# Substitutions in a minibinder against a DUF4314 domain-containing protein

Target, a DUF4314 domain-containing protein: MRTPTRKERERIEQAYPIGSVVELVEMNDPHAPRVGTKGRVLGIDDIGSLLVAWENGSHLHVLWNIDRVKIVEK

Starting minibinder: GKKFKSKKQLKKEEKALTIMAKFLRRQPEEYNQLRRLREKILDEGDKKAKKKFEKLTKKMFEEFWKKNQKKVSLSKKEALENFVDFVKLI

A model of the two together, with the target as the first chain:
């Protein structure tokens, strides 16, 4: 992965505001929640990762440009 | 005047960053501690927080290296430099 540009970081923040709900679409990680699991966005770091509280209890981050989620609720 | 890096070297570093990001996301307590310490350094110029940040960073790098060195095509020195830069961005 590469570090997002400032403009890319702003787009991520606008697409996934803190408090929004996302659904997992793709995460190739043995610790990933099941595809379709929902989670609430807690924040974003400077490398564009979404900090997420998943319904299964996981807090595994969503990596920018690697993992895939879709917005369910803003 | 900047250090020149080849396209091949940049690709190696980008792959290493992915492995580092995956390692750190599995360490939520240490990840959050690094973020809190960084805030104190930036907001308050806290010299104790800077020393703690550097110590925790080095500890986490050694754990990262122990588990992941076979997947990383950088030298240990290069990997350390990249890891230090990476934790300043979280």
């Amino acid at each position: 992965m590469r570090t997002p540009t400032r403009k890319e970081r702003e787009r991520i923040e606008q697409a996934y505001p803190i408090g929004s709900v996302v659904e997992l679409v793709e995460m190739n990680d043995p610790h990933a929640p099941r595809v379709g699991t929902k989670g609430r966005v807690l924040g974003i770091d400077d490398i564009g990762s979404l900090l997420v509280a998943w319904e299964n209890g996981s807090h595994l981050h969503v990596l920018w440009n690697i993992d895939r989620v879709k917005i369910v609720e803003k | 005047g900047k250090k020149f890096k080849s396209k091949k070297q940049l690709k190696k570093e980008e792959k290493a960053l992915t492995i580092m990001a995956k390692f750190l996301r599995r360490q939520p307590e240490e990840y959050n501690q690094l973020r809190r310490l960084r805030e104190k350094i930036l907001d308050e110029g806290d010299k104790k927080a800077k020393k703690k940040f550097e110590k925790l960073t080095k500890k986490m790098f050694e754990e990262f290296w122990k588990k992941n060195q076979k997947k990383v095509s950088l030298s240990k020195k290069e990997a350390l430099e990249n890891f230090v830069d990476f934790v300043k961005l979280i």

All structures and effects on binding described here came from computational prediction, not from measurement.

## L17M and R38K

Together, L17M and R38K were predicted to improve binding over the starting design. In helix 1, Leu17 had only grazed the target's Met1, whereas the longer, flexible Met17 lay against target Met1, Arg2 and Ile47. In helix 2, Lys38 preserved the salt bridge that Arg38 had made with target Asp46. The added packing was a plausible benefit, although neither substitution was tested alone. This variant became the template for further changes.

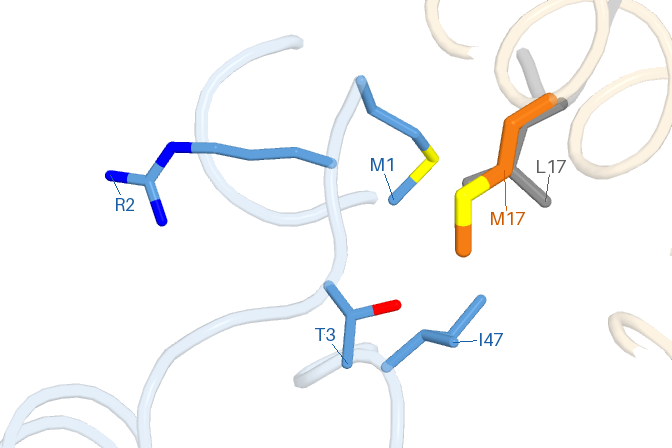
L17M beside target Met1, Arg2 and Ile47, with the old side chain gray, the new one orange and target residues blue. Dashes in these pictures mark polar contacts in a single prediction; only those that persist from model to model count as bonds in the text.

## Y31K and F86M

Predicted binding was essentially unchanged by Y31K with F86M. The binder's loop residue Tyr31 had hydrogen-bonded to target Asp45 and rested against Leu51 and His61. Lysine formed a salt bridge with Asp45 and a hydrogen bond to His61, but gave up Leu51. In helix 4, Met86 covered target Ile47 as phenylalanine had. Binder Ile90 also reached Ile47, while Lys38 lost its salt bridge, so gains and losses may have cancelled. The template stayed as it was.

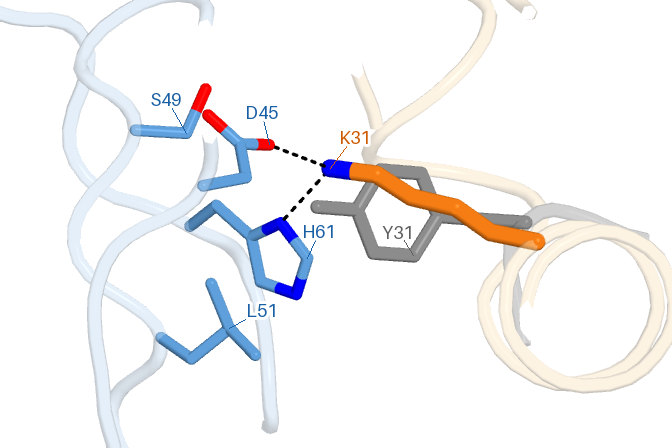
Y31K with target Asp45, Leu51 and His61.

## K22V and R26F

The helix 1 pair K22V and R26F was predicted to impair binding. In the template, Lys22 leaned on target Leu63, and Arg26 paired with target Asp29 while touching His31. The variant could not be placed reliably on the target, so the roles of the lost charges and the new side-chain shapes remained unclear. It was dropped.

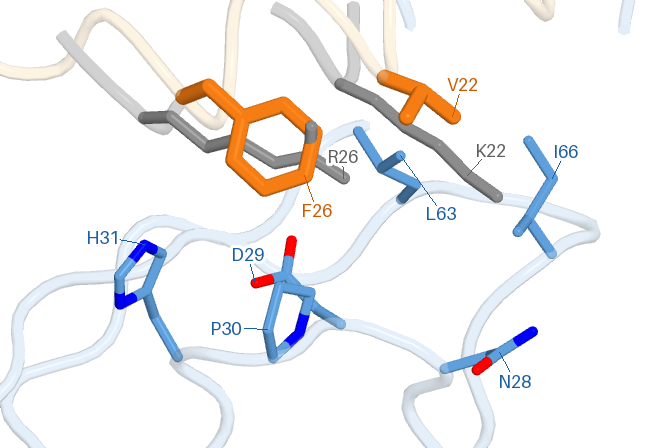
R26F and K22V near target Asp29, His31 and Leu63.

## E14M, T18V, R26T and L89N

Combining E14M, T18V, R26T and L89N impaired predicted binding severely. Glu14 and Thr18 had both hydrogen-bonded to the backbone of target Met1, Arg26 had paired with target Asp29, and Leu89 had covered target Ile47 while bonding backbone to backbone with Asp46. Valine lacks threonine's hydroxyl, and asparagine is a poor partner for isoleucine, so several attachments may have suffered at once. No dependable complex emerged, and the template was retained.

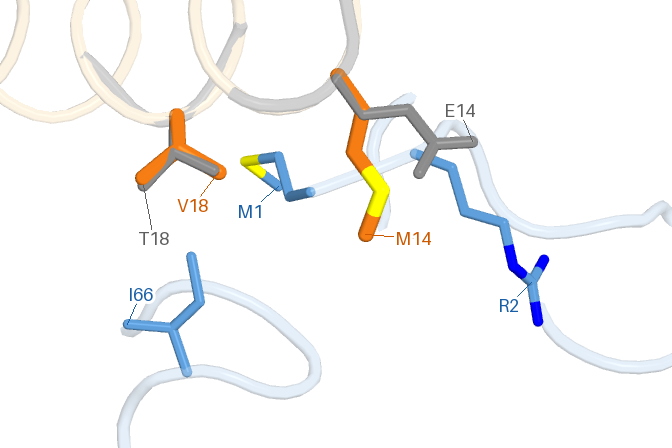
E14M and T18V laid onto the template's pose, near target Met1, Arg2 and Ile66.

## P28L and E39K

P28L with E39K was predicted to improve binding. Pro28, in helix 1, had made no lasting contact, but leucine reached the target's His59, offering a nonpolar surface to its ring. Position 39 in helix 2 stayed clear of the target with either charge, though an indirect effect could not be excluded. Both substitutions entered the template.

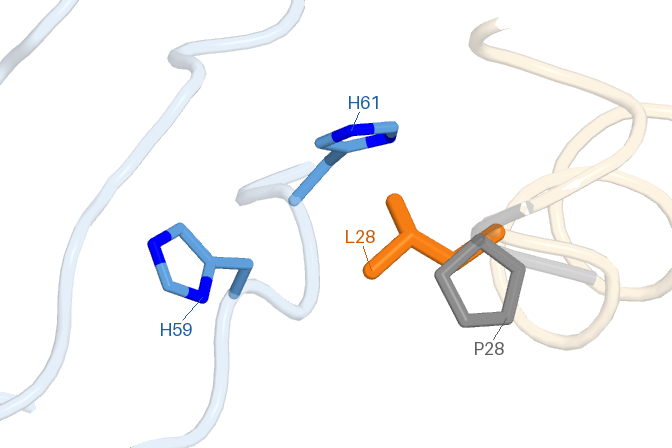
P28L beside target His59 and His61.

## D46S and F53R

Predicted binding was impaired by D46S and F53R. Neither the binder's loop position 46 nor position 53 in helix 3 held a steady contact before or after. Elsewhere, Met17 lost touch with target Arg2, and Tyr31 with target Leu51. Putting a charge in place of an aromatic group may have disturbed the binder's own packing. The variant was set aside.

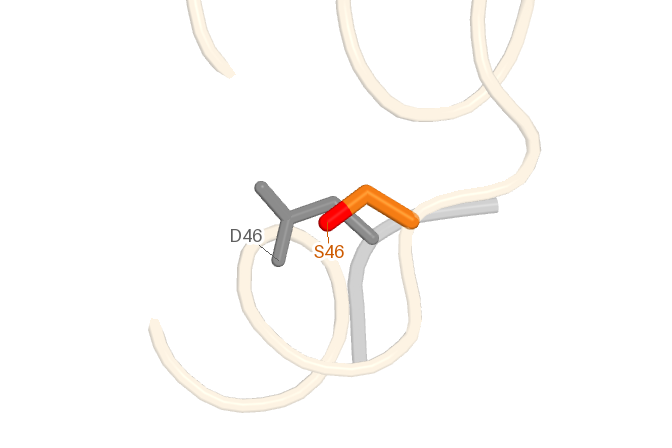
D46S on the binder, with no target residue close enough to draw.

## T18M and R25Y

A large impairment of binding was predicted for T18M with R25Y. Arg25 had been the hub of helix 1, forming salt bridges with target Asp29 and Asp67, hydrogen-bonding to the His61 backbone and lying against Met27, Leu60 and Leu63. Tyrosine could not supply that charge, and methionine could not reproduce the side-chain hydrogen bond from Thr18 to target Met1. The variant's position on the target was uncertain, and neither change was kept.

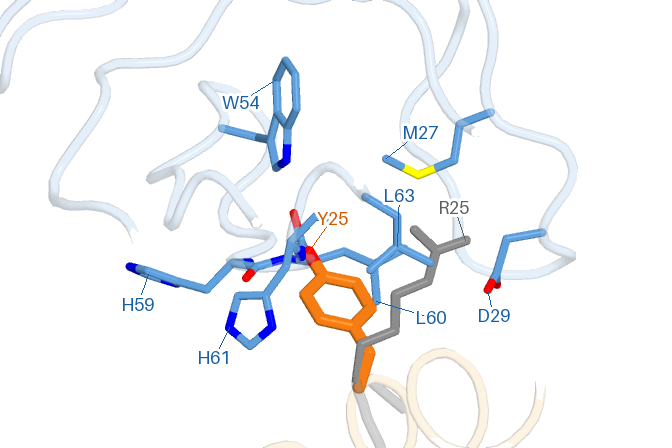
R25Y laid onto the template's pose, among target Met27, Asp29, Leu60, His61 and Leu63.

## L10K, K15E, N32P and F86L

The set L10K, K15E, N32P and F86L was predicted to improve binding greatly. Positions 10 and 15 in helix 1 and 32 in helix 2 had no steady target contact in either design, and Leu86 covered target Ile47 as phenylalanine had.

The contact changes lay at unaltered binder residues. Glu29 settled against target His59 and hydrogen-bonded to the Leu60 backbone, and Arg35 bonded to target His61, while Tyr31 released Asp45, Leu51 and His61. Proline near the start of helix 2 might have reshaped the adjoining loop, but no single substitution could be credited. All four were carried forward.

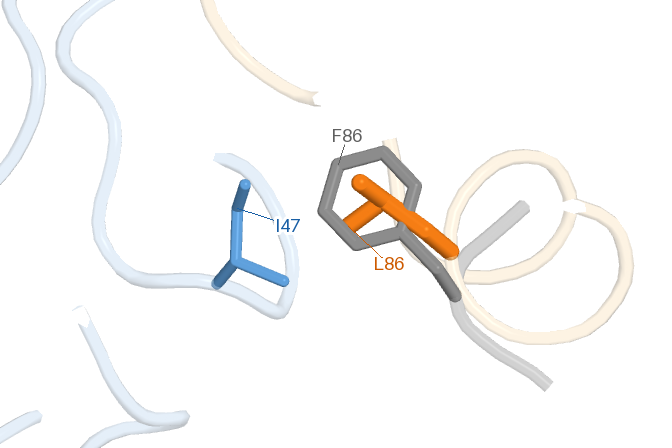
F86L against target Ile47.

## R36D and D46S

R36D with D46S made no appreciable difference to predicted binding. Both binder positions, in helix 2 and a loop respectively, remained away from the interface. The tolerance of serine here hinted that F53R had caused the earlier impairment, although the template had changed in between. Neither substitution was adopted.

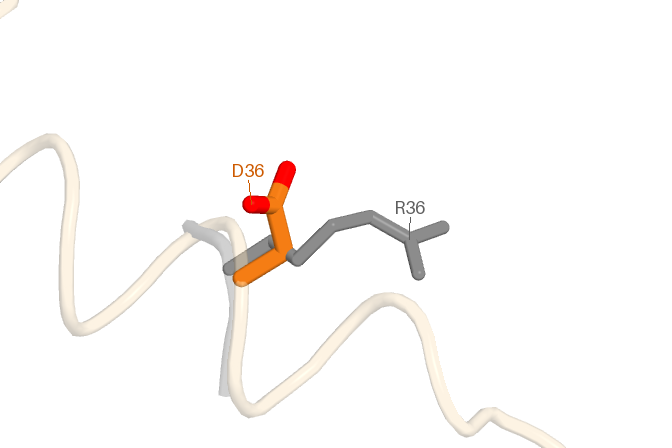
R36D, with no target residue near enough to show.

## E14G, A21V, R25K and E29M

Binding was predicted to be strongly impaired by E14G, A21V, R25K and E29M, all in helix 1. Glu14 had rested on target Met1 and Arg2, Ala21 on Leu63, and Glu29 had hydrogen-bonded to the backbone of His59 and Leu60. Glycine and valine favor helices less, and methionine lacks glutamate's carboxylate. Lysine retained the charge of Arg25 but not the branched group suited to bridging target Asp29, Asp67 and His61. Without a trustworthy model, these possible causes could not be separated. The template stood.

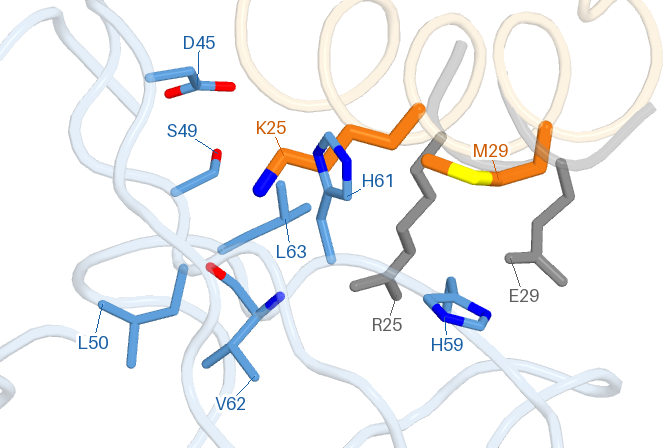
R25K and E29M laid onto the template's pose, near target His59, His61 and Leu63.

## A21E and I90L

A21E and I90L together greatly impaired predicted binding. Ala21 had sat against target Leu63, where a larger, charged side chain would probably be costly to bury. Ile90, the binder's last residue, had touched target Ile47, and leucine changed its shape while remaining nonpolar. No reliable arrangement was found to test either explanation, and the pair was discarded.

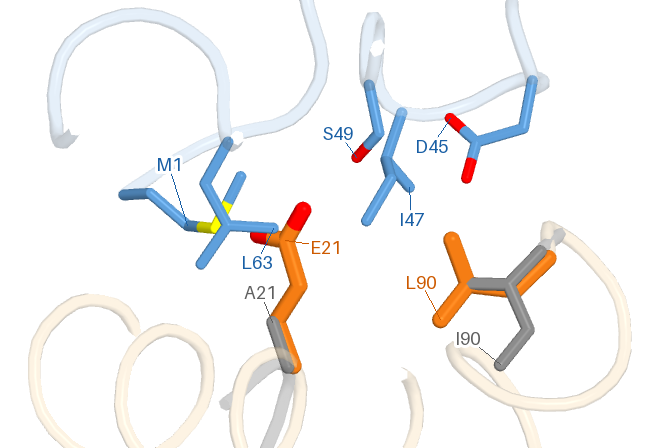
A21E and I90L laid onto the template's pose, near target Ile47 and Leu63.

## R25W and R26N

For R25W with R26N, the prediction was a severe impairment of binding. Tryptophan put a bulky, neutral ring where Arg25 had joined target Asp29 and Asp67. Arg26 by then touched only target His31, which the shorter asparagine might not have reached. The variant's placement was unresolved, and the template remained.

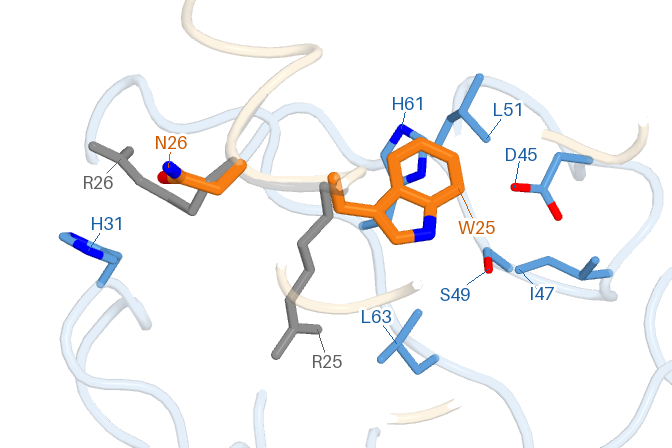
R25W and R26N laid onto the template's pose, near target His31, His61 and Leu63.

## T18M and L28N

T18M paired with L28N was predicted to impair binding substantially. Met18 lay against target Met1 and Ile66 but lacked threonine's hydrogen bond to the Met1 backbone. Asn28 hydrogen-bonded to target His61, which Leu28 had merely brushed, while binder Arg25 and Arg35 both lost their bonds to that residue. Ala21 gained contact with target Met1, but the new contacts apparently did not make up for the old polar ones. The variant was not kept.

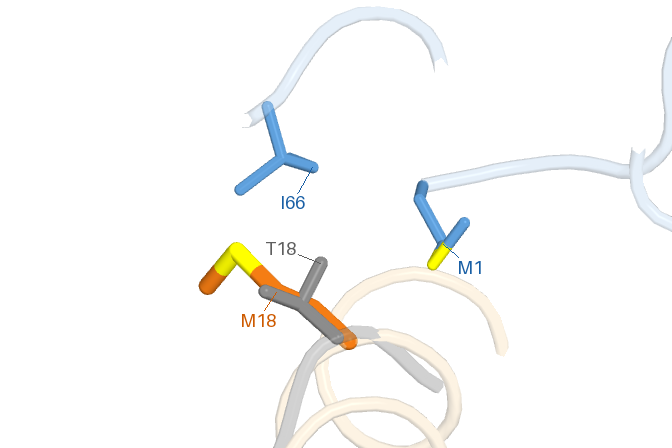
T18M between target Met1 and Ile66.

## A21M and R35N

Introducing A21M and R35N impaired predicted binding. Met21 kept alanine's contact with target Leu63 and extended to Met1 and Ile47, while the short Asn35 in helix 2 lost arginine's hydrogen bond to target His61. Either that loss or crowding by methionine could have outweighed the wider nonpolar contact. The template was unchanged.

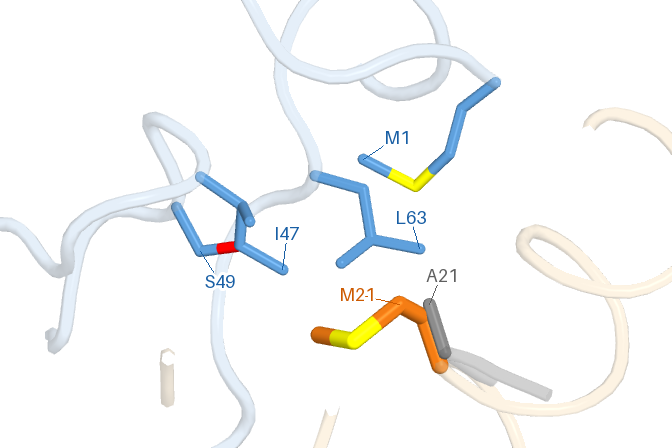
A21M among target Met1, Ile47 and Leu63.

## E14F, R25M, R26H and L89Y

Predicted binding was heavily impaired with E14F, R25M, R26H and L89Y. Methionine could mimic the nonpolar stem of Arg25 but not its salt bridges. Rings replaced Glu14 beside target Met1 and Arg2, Arg26 beside His31, and Leu89 beside Asp46 and Ile47. Their bulk might have disturbed the backbone hydrogen bonds at positions 14 and 89, but the complex was too uncertain to tell. None was retained.

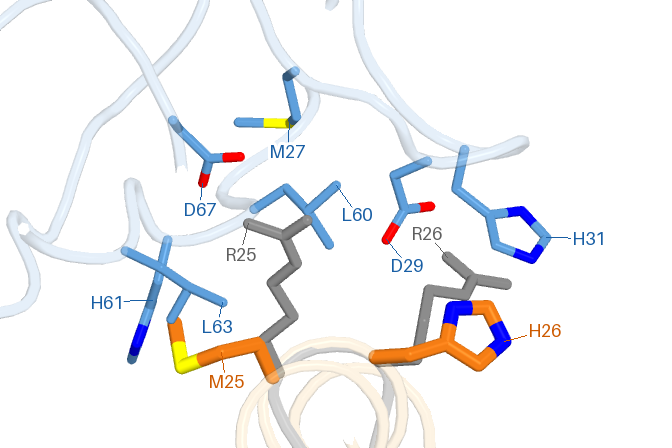
R25M and R26H laid onto the template's pose, near target Asp29, His31, His61 and Asp67.

## R25H and L28F

R25H with L28F was predicted to impair binding greatly. The binder took a different pose, in which His25 touched target Ile18 and hydrogen-bonded to the backbone of target Leu42. Phe28 had no steady partner, whereas leucine had skimmed target His61. Histidine, shorter and mostly neutral, was probably unable to hold arginine's site between Asp29 and Asp67. The template was kept.

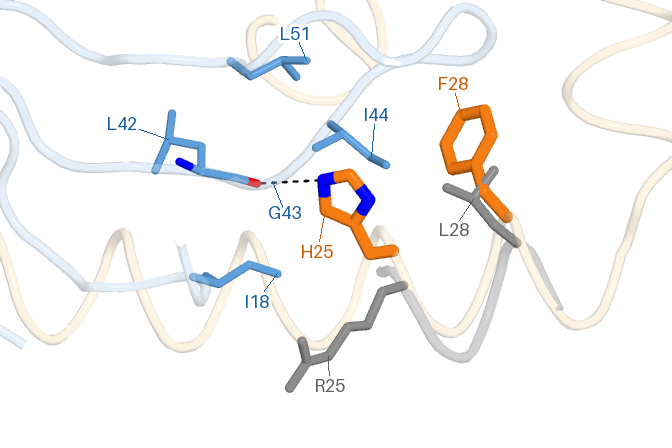
R25H and L28F with the old binder laid onto the new pose, near target Ile18 and Leu42.

## K22R and R26I

An improvement in binding was predicted for K22R with R26I. Arg22, like the lysine before it, only skirted target Asn28, Leu63 and Ile66. Ile26 kept the contact with target His31, showing that it needed no charge. Nearby, binder Glu29 shifted its packing from target His59 to Ser58, Arg35 traded its His61 hydrogen bond for contact with His59, and Lys38 reached target Leu51. These small rearrangements did not clearly explain the gain. The variant became the template.

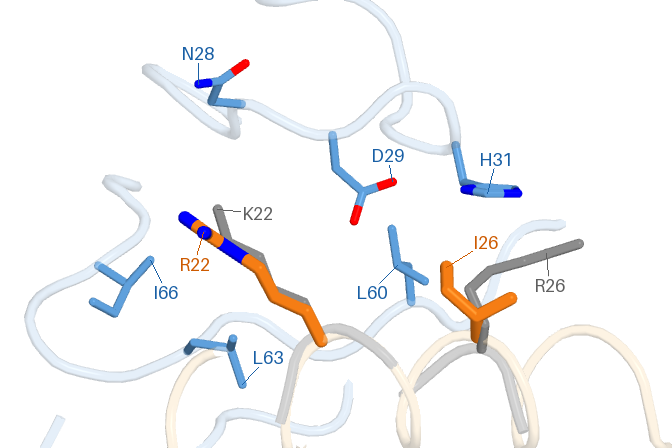
R26I and K22R near target Asn28, His31, Leu63 and Ile66.

## T18H and L42M

T18H and L42M caused a large impairment in predicted binding. His18 touched target Met1 and Ile66 without making threonine's hydrogen bond. In helix 2, Leu42 had rested on target Leu51, but methionine did not, and Lys38 lost that contact too. Binder Arg22 gained a hydrogen bond to the target Asn28 backbone, and Arg35 moved from His59 back to His61, apparently without compensating. Neither substitution was carried forward.

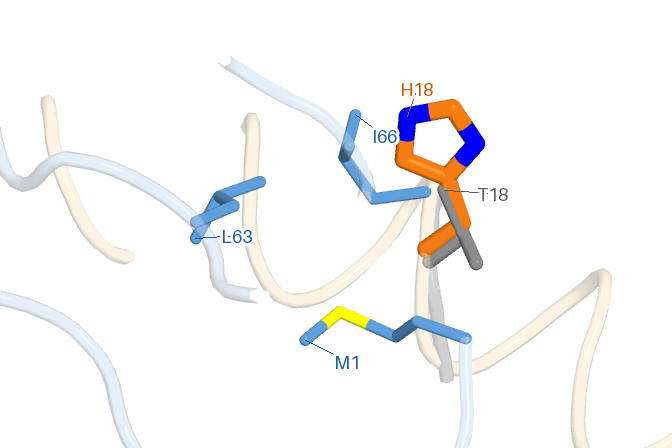
T18H near target Met1, Leu63 and Ile66.

## R22Y and L42V

R22Y with L42V was predicted to impair binding sharply. Tyr22 lay more fully against target Leu63 and Ile66 than arginine had, but the shorter Val42 no longer met target Leu51. Binder Glu29 also lost its contact with Ser58 and its bond to the His59 backbone, and Arg35 left His59. Either substitution could have loosened the binder along this target loop. The template stayed in place.

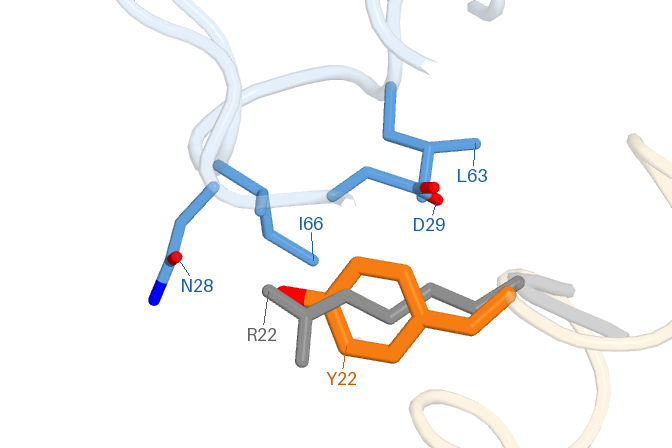
R22Y near target Asn28, Leu63 and Ile66.

## The final design and what the target wants

The best design was the template established by K22R and R26I, which also carried L10K, K15E, L17M, P28L, N32P, R38K, E39K and F86L. Its modelled interface was confident, and it was predicted to bind far better than the starting design.

Final minibinder: GKKFKSKKQKKKEEEAMTIMARFLRIQLEEYPQLRRLKKKILDEGDKKAKKKFEKLTKKMFEEFWKKNQKKVSLSKKEALENFVDLVKLI

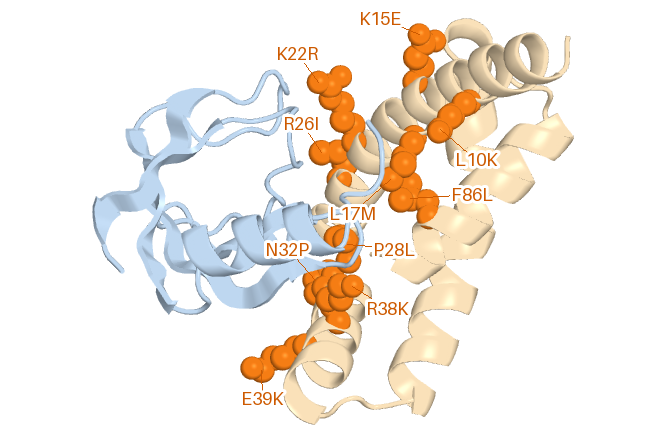
The final complex, with the target pale blue, the binder pale orange and side chains that differ from the start as orange spheres.

The predictions favored an interface centred on helix 1, with Arg25 bridging target Asp29 and Asp67 and bonding to the His61 backbone. Glu14 and Thr18 held the backbone of target Met1, and Glu29 supplied hydrogen bonds along target Ser58 to Leu60, with Arg35 resting on His59.

Around these polar anchors, the predictions favored nonpolar side chains of fitting size: Met17 against target Met1 and Ile47, a small Ala21 against Leu63, Ile26 against His31, and Leu42, alongside Lys38, against Leu51. Leu86, Leu89 and Ile90 covered target Ile47, with the Leu89 backbone bonded to Asp46. Position 86 accepted several nonpolar residues.

The changes to avoid were replacing Arg25, even with lysine, removing the Thr18 hydroxyl, enlarging Ala21, and exchanging Glu14, Leu42 or Leu89. Every variant containing one of these was predicted to impair binding, even when it added contacts, though each also carried other substitutions.